**Talk notes: a nanobody against the chloroplast ATP synthase epsilon chain**

How does a binder hold a greasy patch that is ringed with charge? This site poses that problem: oil-like side chains want to be covered, while the arginines, lysine and glutamate around them want partners of opposite charge. The target is the epsilon chain of chloroplast ATP synthase, from Streptophyta, perhaps one domain of it.

The target sequence: MSFQVRIIAPNGIIWDSEAEEIILSTNTGKIGVLTNHTSLLTGLDIGTIRIRALNNQWNTLALMSGFAVIKDNVATIIVSEAENGANIKSEEAQTQLEEAKSYFNTAKGTKNEVEANLAVKRAETRLKASQNL

The greasy part includes the target's Ile8, Leu41, Phe67, Val69 and Ile78; the charges include its Arg6, Lys71, Glu81 and Arg122. The binder is a nanobody, a single antibody domain that makes contact through three variable loops and some of its framework. Numbering runs sequentially along each chain.

The starting nanobody: DVQLVESGGGSVQAGGSLRLSCAASGREFSYLLRAWFRQAPGKEREFVVAILSDEVSGSYADSVKGRFTISVDNAKDTVYLQMNSLKPEDTAVYYCAAVGDEEKDPELKFYWGLGTQVTVSS

Predicted complex (target, then binder):
Amino acid sequence: MSFQVRIIAPNGIIWDSEAEEIILSTNTGKIGVLTNHTSLLTGLDIGTIRIRALNNQWNTLALMSGFAVIKDNVATIIVSEAENGANIKSEEAQTQLEEAKSYFNTAKGTKNEVEANLAVKRAETRLKASQNL
Amino acid sequence: DVQLVESGGGSVQAGGSLRLSCAASGREFSYLLRAWFRQAPGKEREFVVAILSDEVSGSYADSVKGRFTISVDNAKDTVYLQMNSLKPEDTAVYYCAAVGDEEKDPELKFYWGLGTQVTVSS
């Protein structure tokens, strides 16, 4: 059995396909969604979504902040940014993570600390997605 | 063709309030949900809040919880964003967005507004 998964960002529809399972990263932890899941509206933190396709292959996307609604066997995910991990070069993502960590170390205790922490979370998420994790 | 048009933006001092409106023009349609996003200069567009058409409470980004409130006036086909206790960090172009109800709009449609500027000075 399957359900429809749609990921929408300001620049368009990033993902629209059937799935057997998804794993969402919420601010209270990861949740798994299978077909016929009860209705749910939840906020999404910066993190990955993992999608198990009908061929039993996993796909991982990097999501920035947003929300998910599961209703009537459709998962609709609306986020400020979404990136398919297959389109992320792991070497570039690793370099960006190292740069973000360096910036955070110098920004700790300054007015830039929050921005620097978000940059680390974004870079970590993009690296995980590029590694299909 | 449907177009979402935001209004109510402007300049305000920190601690102030603004109320944004987003009205649909064109044909009548039903919503699954409505949402607000924002984009600050030099930054990526970010999620602010969303509300399902059959619920009275929105789901908010942590940065705006307790300060911003989404509401809907179905008679006017208008969604509002009440923004209180505004901070300079809230300065951005605010965009409304909507996803259509598949029963009335069988095509999966994502509708995006033109944006309204909000400027918060310290």

Structures and gains, losses and ties alike are computed estimates, not measurements. The starting design is the first incumbent, and each mutant is built on the incumbent of its moment.

1. The first mutant puts glutamine in place of Asp54, in the second loop. The aspartate forms a salt bridge with the target's Lys71. The sequence containing this change is predicted to bind the target with about unchanged tightness, so the incumbent stays. Gln54 only grazes Lys71. Glutamine is polar but uncharged, so the salt bridge is gone; presumably it was contributing little overall.

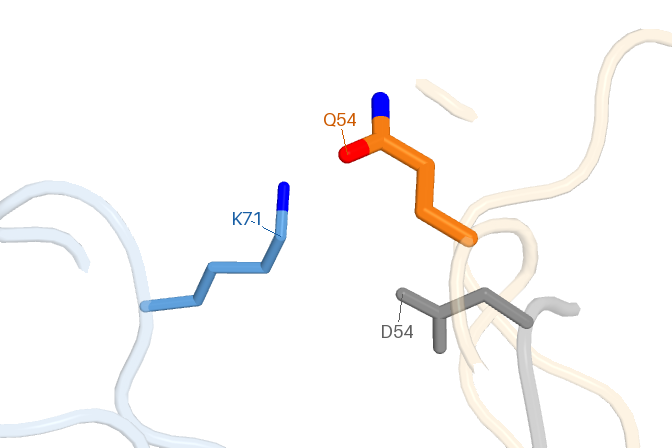
Glutamine in place of the binder's Asp54 (old side chain gray, new one orange), with the target's Lys71 in blue. These views use one predicted model apiece and draw its polar contacts as dashes; some don't hold up in repeat predictions, and the text doesn't count them.

2. Three changes come together: tryptophan in place of Asp54, tryptophan in place of Ser59, and tyrosine in place of Leu108. In the incumbent, Asp54 pairs with the target's Lys71, Ser59 rests against its Leu41, and third-loop Leu108 lies on its Arg6. What is modeled in this case appears to impair binding to the target, and the incumbent stays. The predicted placement is too uncertain to read contacts from, so the cause remains open.

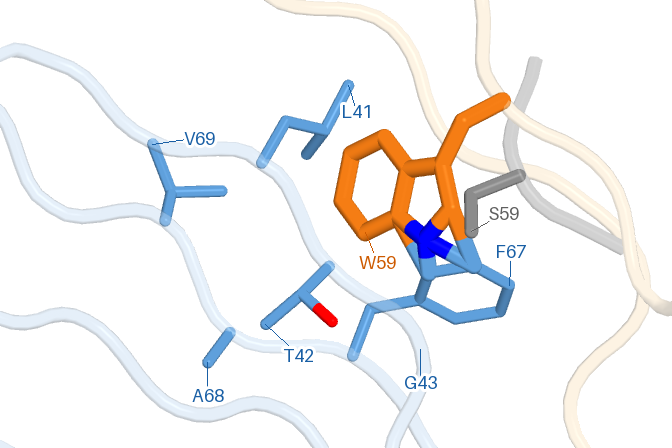
Tryptophan in place of the binder's Ser59, near the target's Leu41, Phe67 and Val69.

3. Next come phenylalanine in place of Leu32, in the first loop, glycine in place of Ser59, and valine in place of Leu108. Leu32 merely grazes the target's Thr76; Ser59 and Leu108 touch Leu41 and Arg6. Following these changes, the binder is predicted to bind about as strongly as before, and the incumbent stays. Phe32 and Gly59 hold nothing steadily, while Val108 moves to the target's Ile13. The binder's Phe110 also gains Pro10, and its Leu52 loses Leu41. Perhaps these gains and losses offset one another.

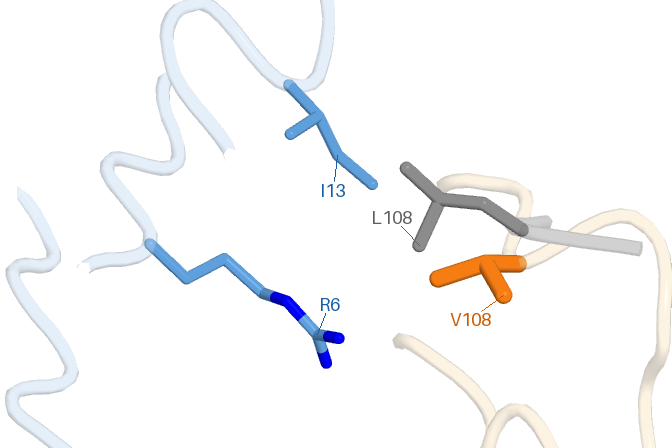
Valine in place of the binder's Leu108, with the old binder laid onto the new pose and the target's Arg6 and Ile13 shown.

4. This mutant has one change: alanine in place of Phe110, late in the third loop, where the ring lies against the target's Ile8. Next to the incumbent, the variant is predicted to bind the target far better, and it becomes the new incumbent. Ala110 still touches Ile8. Around it, the binder's Arg45 gains Ser80, Leu52 gains Phe67 and Val99 gains Ile8, though Leu33 loses Phe67. A likely reason is size: the smaller side chain may let its neighbors settle closer.

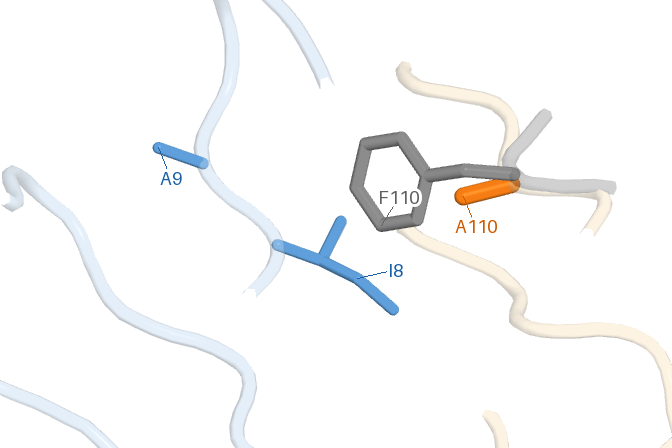
Alanine in place of the binder's Phe110, beside the target's Ile8 and Ala9.

5. On the new incumbent, tyrosine replaces both Leu33 and Leu52, and phenylalanine replaces Leu108. Leu33 sits on the target's Ile78; Leu52 covers Leu41, Phe67 and Val69; Leu108 reaches Arg6, Ile8 and Ile13. The predicted effect on binding is unfavorable, and the incumbent stays. Tyr33 shifts to Leu41 and Val69, Tyr52 only skims Leu41 and Lys71, and Phe108 keeps Arg6 alone. The Asp54 salt bridge is lost too. Bulky, partly polar tyrosine probably fits the greasy center poorly, but the three changes can't be separated.

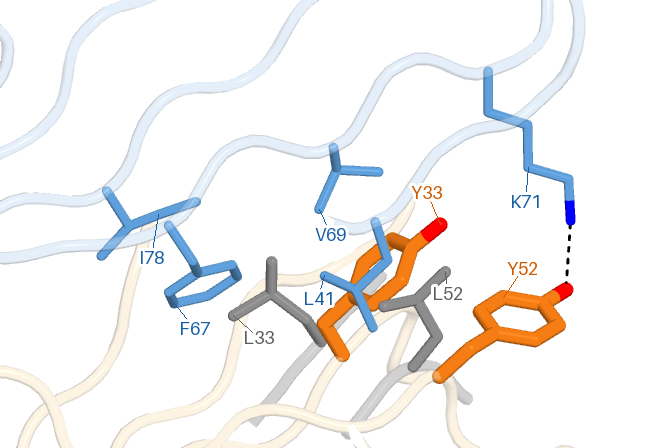
Tyrosine in place of the binder's Leu33 and Leu52, near the target's Leu41, Phe67, Val69, Lys71 and Ile78.

6. Now asparagine takes the place of Lys109, a third-loop residue with no steady contact to the target. The sequence containing this change is predicted to bind the target much more loosely, and the incumbent stays. Asn109 brushes the target's Ile13, Val99 gains Ile78, and Leu52 loses Phe67. That lost greasy contact may matter, but so large a drop isn't really explained by the contacts.

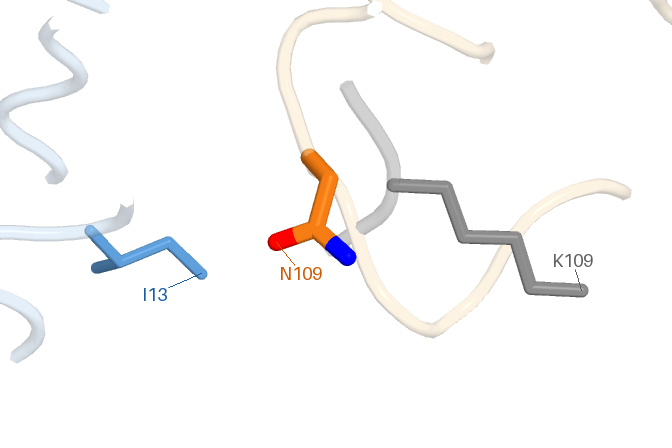
Asparagine in place of the binder's Lys109, near the target's Ile13.

7. Here lysine replaces Leu32, and arginine replaces both Pro106 and Leu108. Leu32 rests on the target's Thr76, Pro106 touches nothing steadily, and Leu108 covers Arg6, Ile8 and Ile13. What is modeled here appears to impair binding, and the incumbent stays. Arg108 finds a salt bridge with the target's Asp16 but crowds Arg6, a like charge. Lys32 lies along Lys71, another like charge. Such repulsion plausibly contributes, alongside Leu52's loss of Leu41 and Phe67.

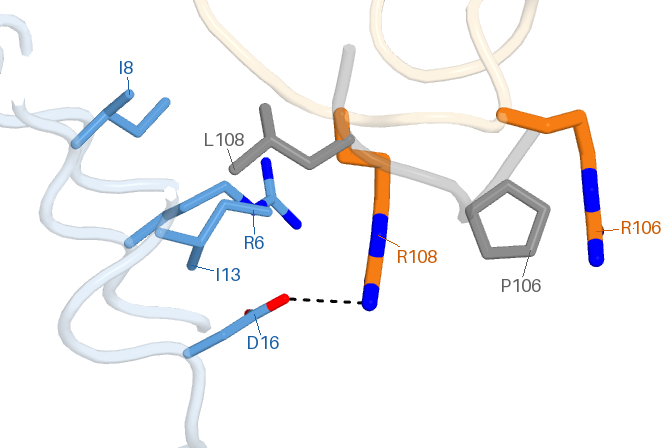
Arginine in place of the binder's Pro106 and Leu108, with the target's Arg6, Ile8, Ile13 and Asp16.

8. Valine replaces Leu52, tyrosine replaces Ala97, and methionine replaces Leu108. Leu52 covers the target's Leu41, Phe67 and Val69; Ala97, at the base of the third loop, grazes Ile78; Leu108 covers Arg6, Ile8 and Ile13. Following these changes, the binder is predicted to bind far more weakly, and the incumbent stays. The modelled placement is not trustworthy, so no new contact can take the blame.

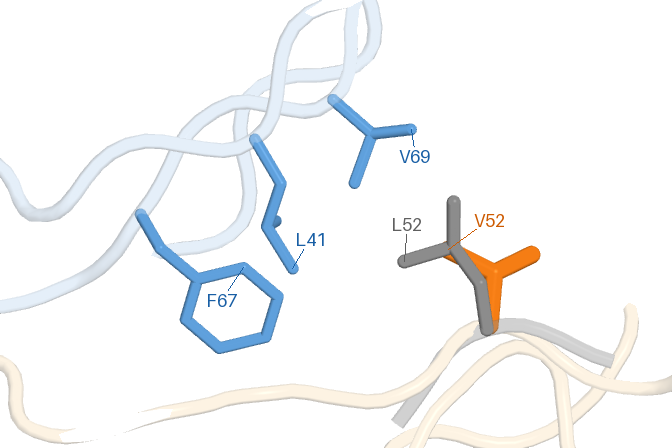
Valine in place of the binder's Leu52, near the target's Leu41, Phe67 and Val69.

9. Glutamine replaces Glu55, glycine replaces Ser59, and phenylalanine replaces Leu108. Glu55 skims the target's Leu41, Ser59 rests on Phe67, and Leu108 covers Arg6, Ile8 and Ile13. Next to the incumbent, this variant is predicted to bind about equally well, so the incumbent stays. Phe108 keeps all of leucine's partners, as one large greasy group can for another. Gln55 and Gly59 make only light contact.

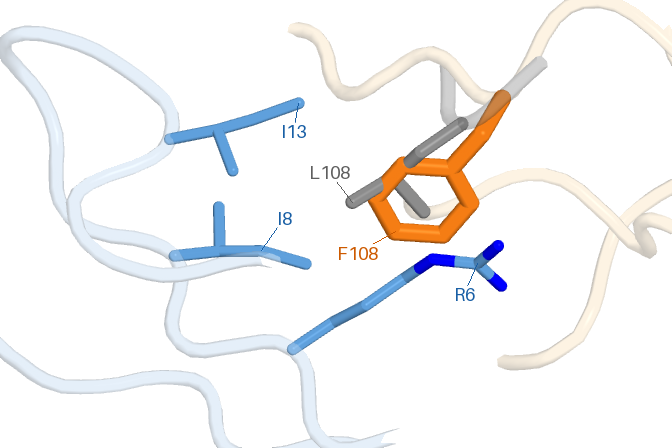
Phenylalanine in place of the binder's Leu108, with the target's Arg6, Ile8 and Ile13.

10. Serine replaces Leu52, proline replaces Asp101, and tyrosine replaces Leu108. The two leucines hold the target's greasy patch and Arg6 as before; Asp101, in the third loop, has no steady contact. The predicted effect on binding is strongly unfavorable, and the incumbent stays. Ser52 keeps only Leu41, while Tyr108 trades Ile8 and Ile13 for Val74 and Thr76. Small, polar serine covers less greasy surface, a plausible part of the loss.

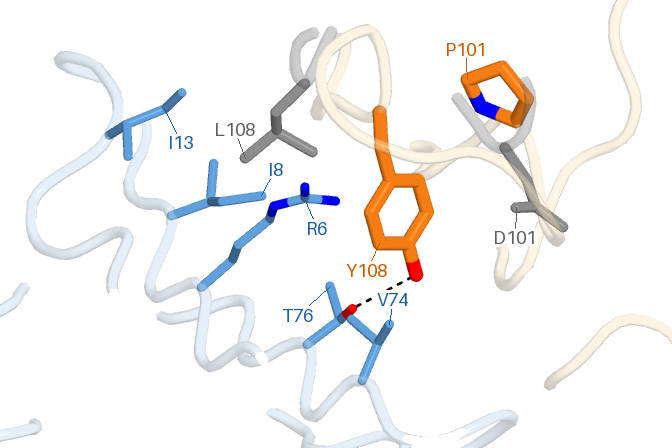
Tyrosine in place of the binder's Leu108 and proline in place of its Asp101, with the target's Arg6, Ile8, Ile13, Val74 and Thr76.

11. Arginine in place of Leu108 now stands alone, giving up a side chain that covers the target's Arg6, Ile8 and Ile13. The sequence containing this change is predicted to bind the target much more loosely, and the incumbent stays. Arg108 gains a hydrogen bond to Thr76 but sits near Arg6 and leaves both isoleucines. Like charges and lost greasy contact probably outweigh the new bond.

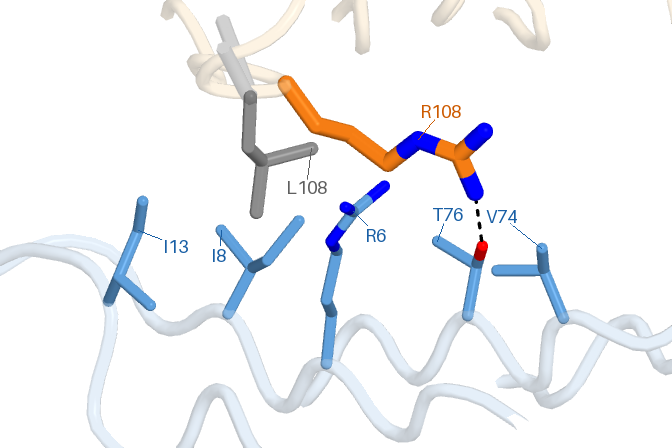
Arginine in place of the binder's Leu108, with the target's Arg6, Ile8, Ile13, Val74 and Thr76.

12. Serine takes the place of Pro106, a third-loop residue without steady target contact. What is modeled appears to impair binding badly, and the incumbent stays. Ser106 touches nothing either, yet the whole pose shifts and Leu52 loses the target's Phe67. Proline is the more rigid residue, so the loop's shape may be what suffers.

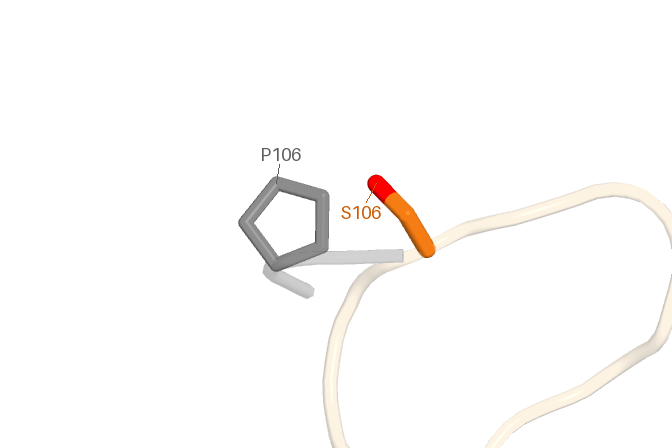
Serine in place of the binder's Pro106, with the old binder laid onto the new pose and no target residue close enough to draw.

13. Phenylalanine replaces Val99 and Leu108, and glutamate replaces Pro106. Val99 sits on the target's Ile8, Leu108 on Arg6, Ile8 and Ile13, and Pro106 on nothing steady. Following these changes, the binder is predicted to bind far more weakly, and the incumbent stays. Phe99 adds Ile78, but framework contacts fall away: Phe37 and Arg45 lose Ser80, and Glu44 loses Arg122. The larger ring at 99 may push the framework off, though the changes are not separated.

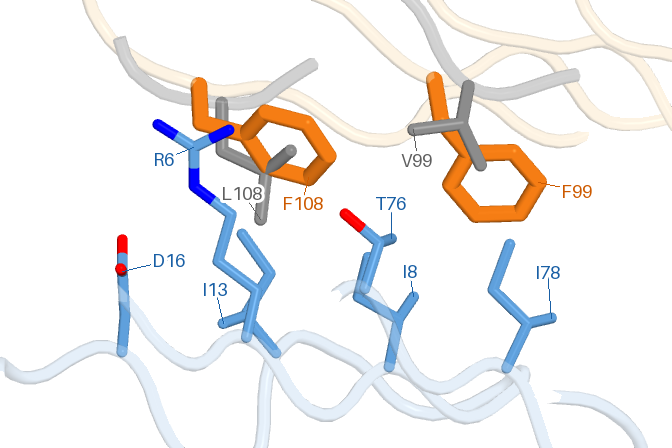
Phenylalanine in place of the binder's Val99 and Leu108, near the target's Arg6, Ile8, Ile13 and Ile78.

14. In the second loop, methionine replaces Leu52, glycine replaces Asp54, and aspartate replaces Ser59. These residues cover the target's Leu41, Phe67 and Val69, pair with Lys71, and rest on Phe67, respectively. Next to the incumbent, this variant is predicted to bind far worse, and the incumbent stays. Met52 loses Phe67, Gly54 touches nothing, and Asp59 only skims Leu41, Thr42 and Gly43. A charged group beside greasy surface is a likely handicap.

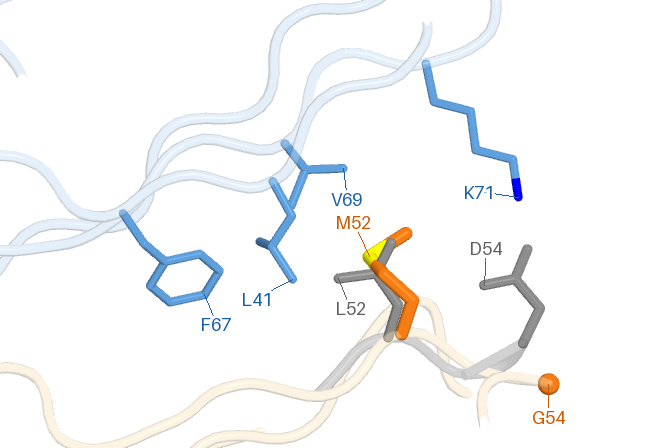
Methionine in place of the binder's Leu52 and glycine in place of its Asp54, with the target's Leu41, Phe67, Val69 and Lys71.

15. Alanine replaces Leu33 and Gly58, and arginine replaces Leu108. Leu33 rests on the target's Ile78, Gly58 has no steady contact, and Leu108 covers Arg6, Ile8 and Ile13. The predicted effect on binding is favorable, and this mutant becomes the new incumbent. Ala33 meets Phe67, as do Ala35 and Phe37, while Arg108 reaches Val74 and Thr76, with a hydrogen bond to Thr76. The Asp54 salt bridge disappears. Smaller Ala33 may let neighbors approach Phe67, but credit belongs to the set.

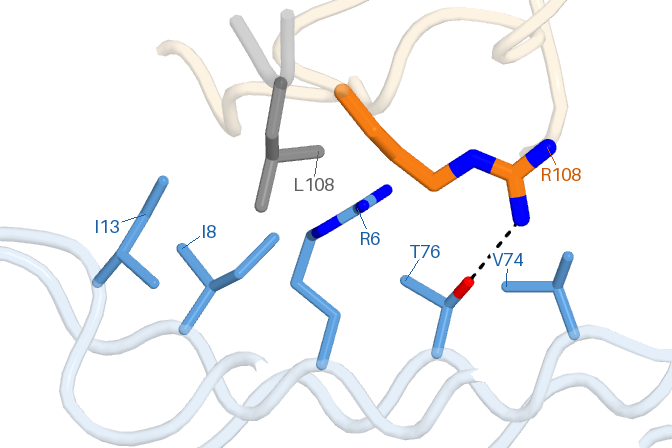
Arginine in place of the binder's Leu108, with the target's Arg6, Ile8, Ile13, Val74 and Thr76.

16. On this newer incumbent, isoleucine replaces Leu32, serine replaces Leu52, and leucine replaces Val99. Leu32 covers the target's Val69, Lys71 and Thr76; Leu52 covers Leu41 and Val69; Val99 sits on Ile78. The sequence containing these changes is predicted to bind with about unchanged tightness, so the incumbent stays. Ser52 barely reaches Leu41, but Leu99 spreads over Val69, Thr76 and Ile78. That added greasy contact may compensate.

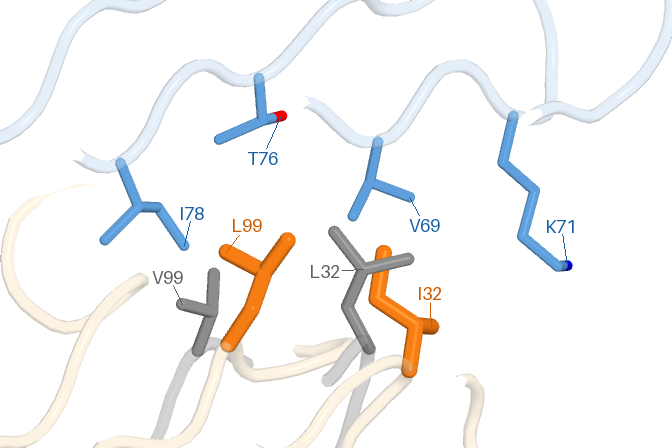
Leucine in place of the binder's Val99 and isoleucine in place of its Leu32, with the target's Val69, Lys71, Thr76 and Ile78.

17. Asparagine again replaces Lys109, now on the newer incumbent, where the lysine still has no steady contact. What is modeled appears to leave binding about unaffected, and the incumbent stays. Asn109 brushes the target's Arg6 and Ile8. The same change was costly before, so its effect depends on the surrounding residues; the contacts don't show why.

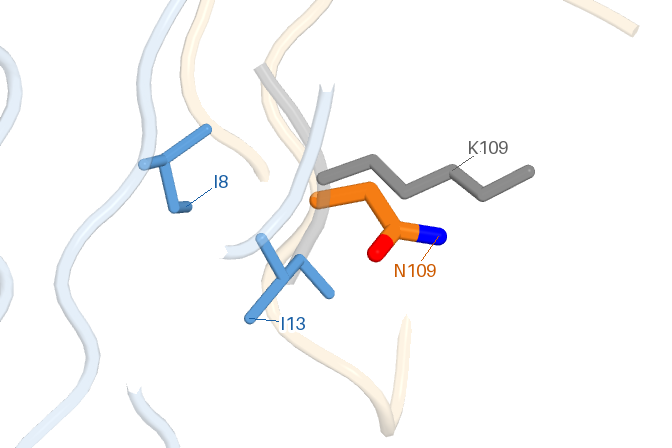
Asparagine in place of the binder's Lys109, near the target's Ile8 and Ile13.

The overall best is therefore the mutant with alanine at 33, 58 and 110 and arginine at 108, predicted to bind far better than the starting design.

The final nanobody: DVQLVESGGGSVQAGGSLRLSCAASGREFSYLARAWFRQAPGKEREFVVAILSDEVSASYADSVKGRFTISVDNAKDTVYLQMNSLKPEDTAVYYCAAVGDEEKDPERKAYWGLGTQVTVSS

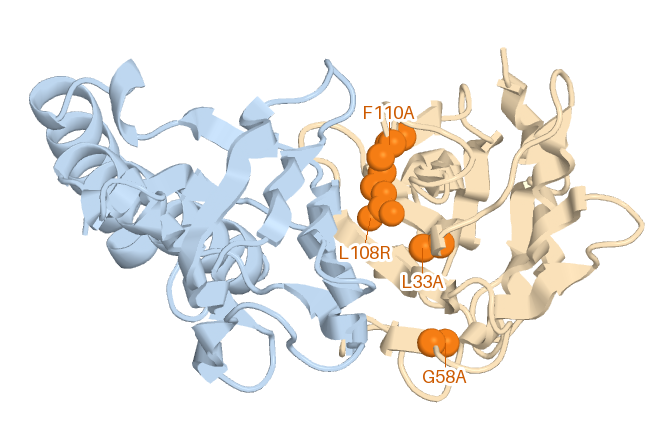
The whole final complex, target pale blue and binder pale orange, with the side chains that differ from the start as orange spheres.

What does this target want from a binder? The predictions favor greasy cover over its Leu41, Phe67, Val69 and Ile78, supplied in the final model by the binder's Leu32, Leu52, Val99, Phe37 and Phe47. At 52, leucine is the safest choice: replacements came with losses in several mixed mutants, though serine was tolerated once alongside Leu99. Small side chains suit 110, shown by a single change, and perhaps 33, where alanine arrived with others.

At the charged rim, the final model pairs the binder's Glu102 with Arg6 and Asp101 with Lys71. Asp54 looks dispensable as a salt-bridge partner. Position 108 depends on context: arginine alone was costly, yet it belongs to the winning set with Ala33 and Ala58. Keep Pro106, since serine there alone was predicted to be very costly, and be wary of bulk or charge at 59, where the evidence comes only from mixed mutants.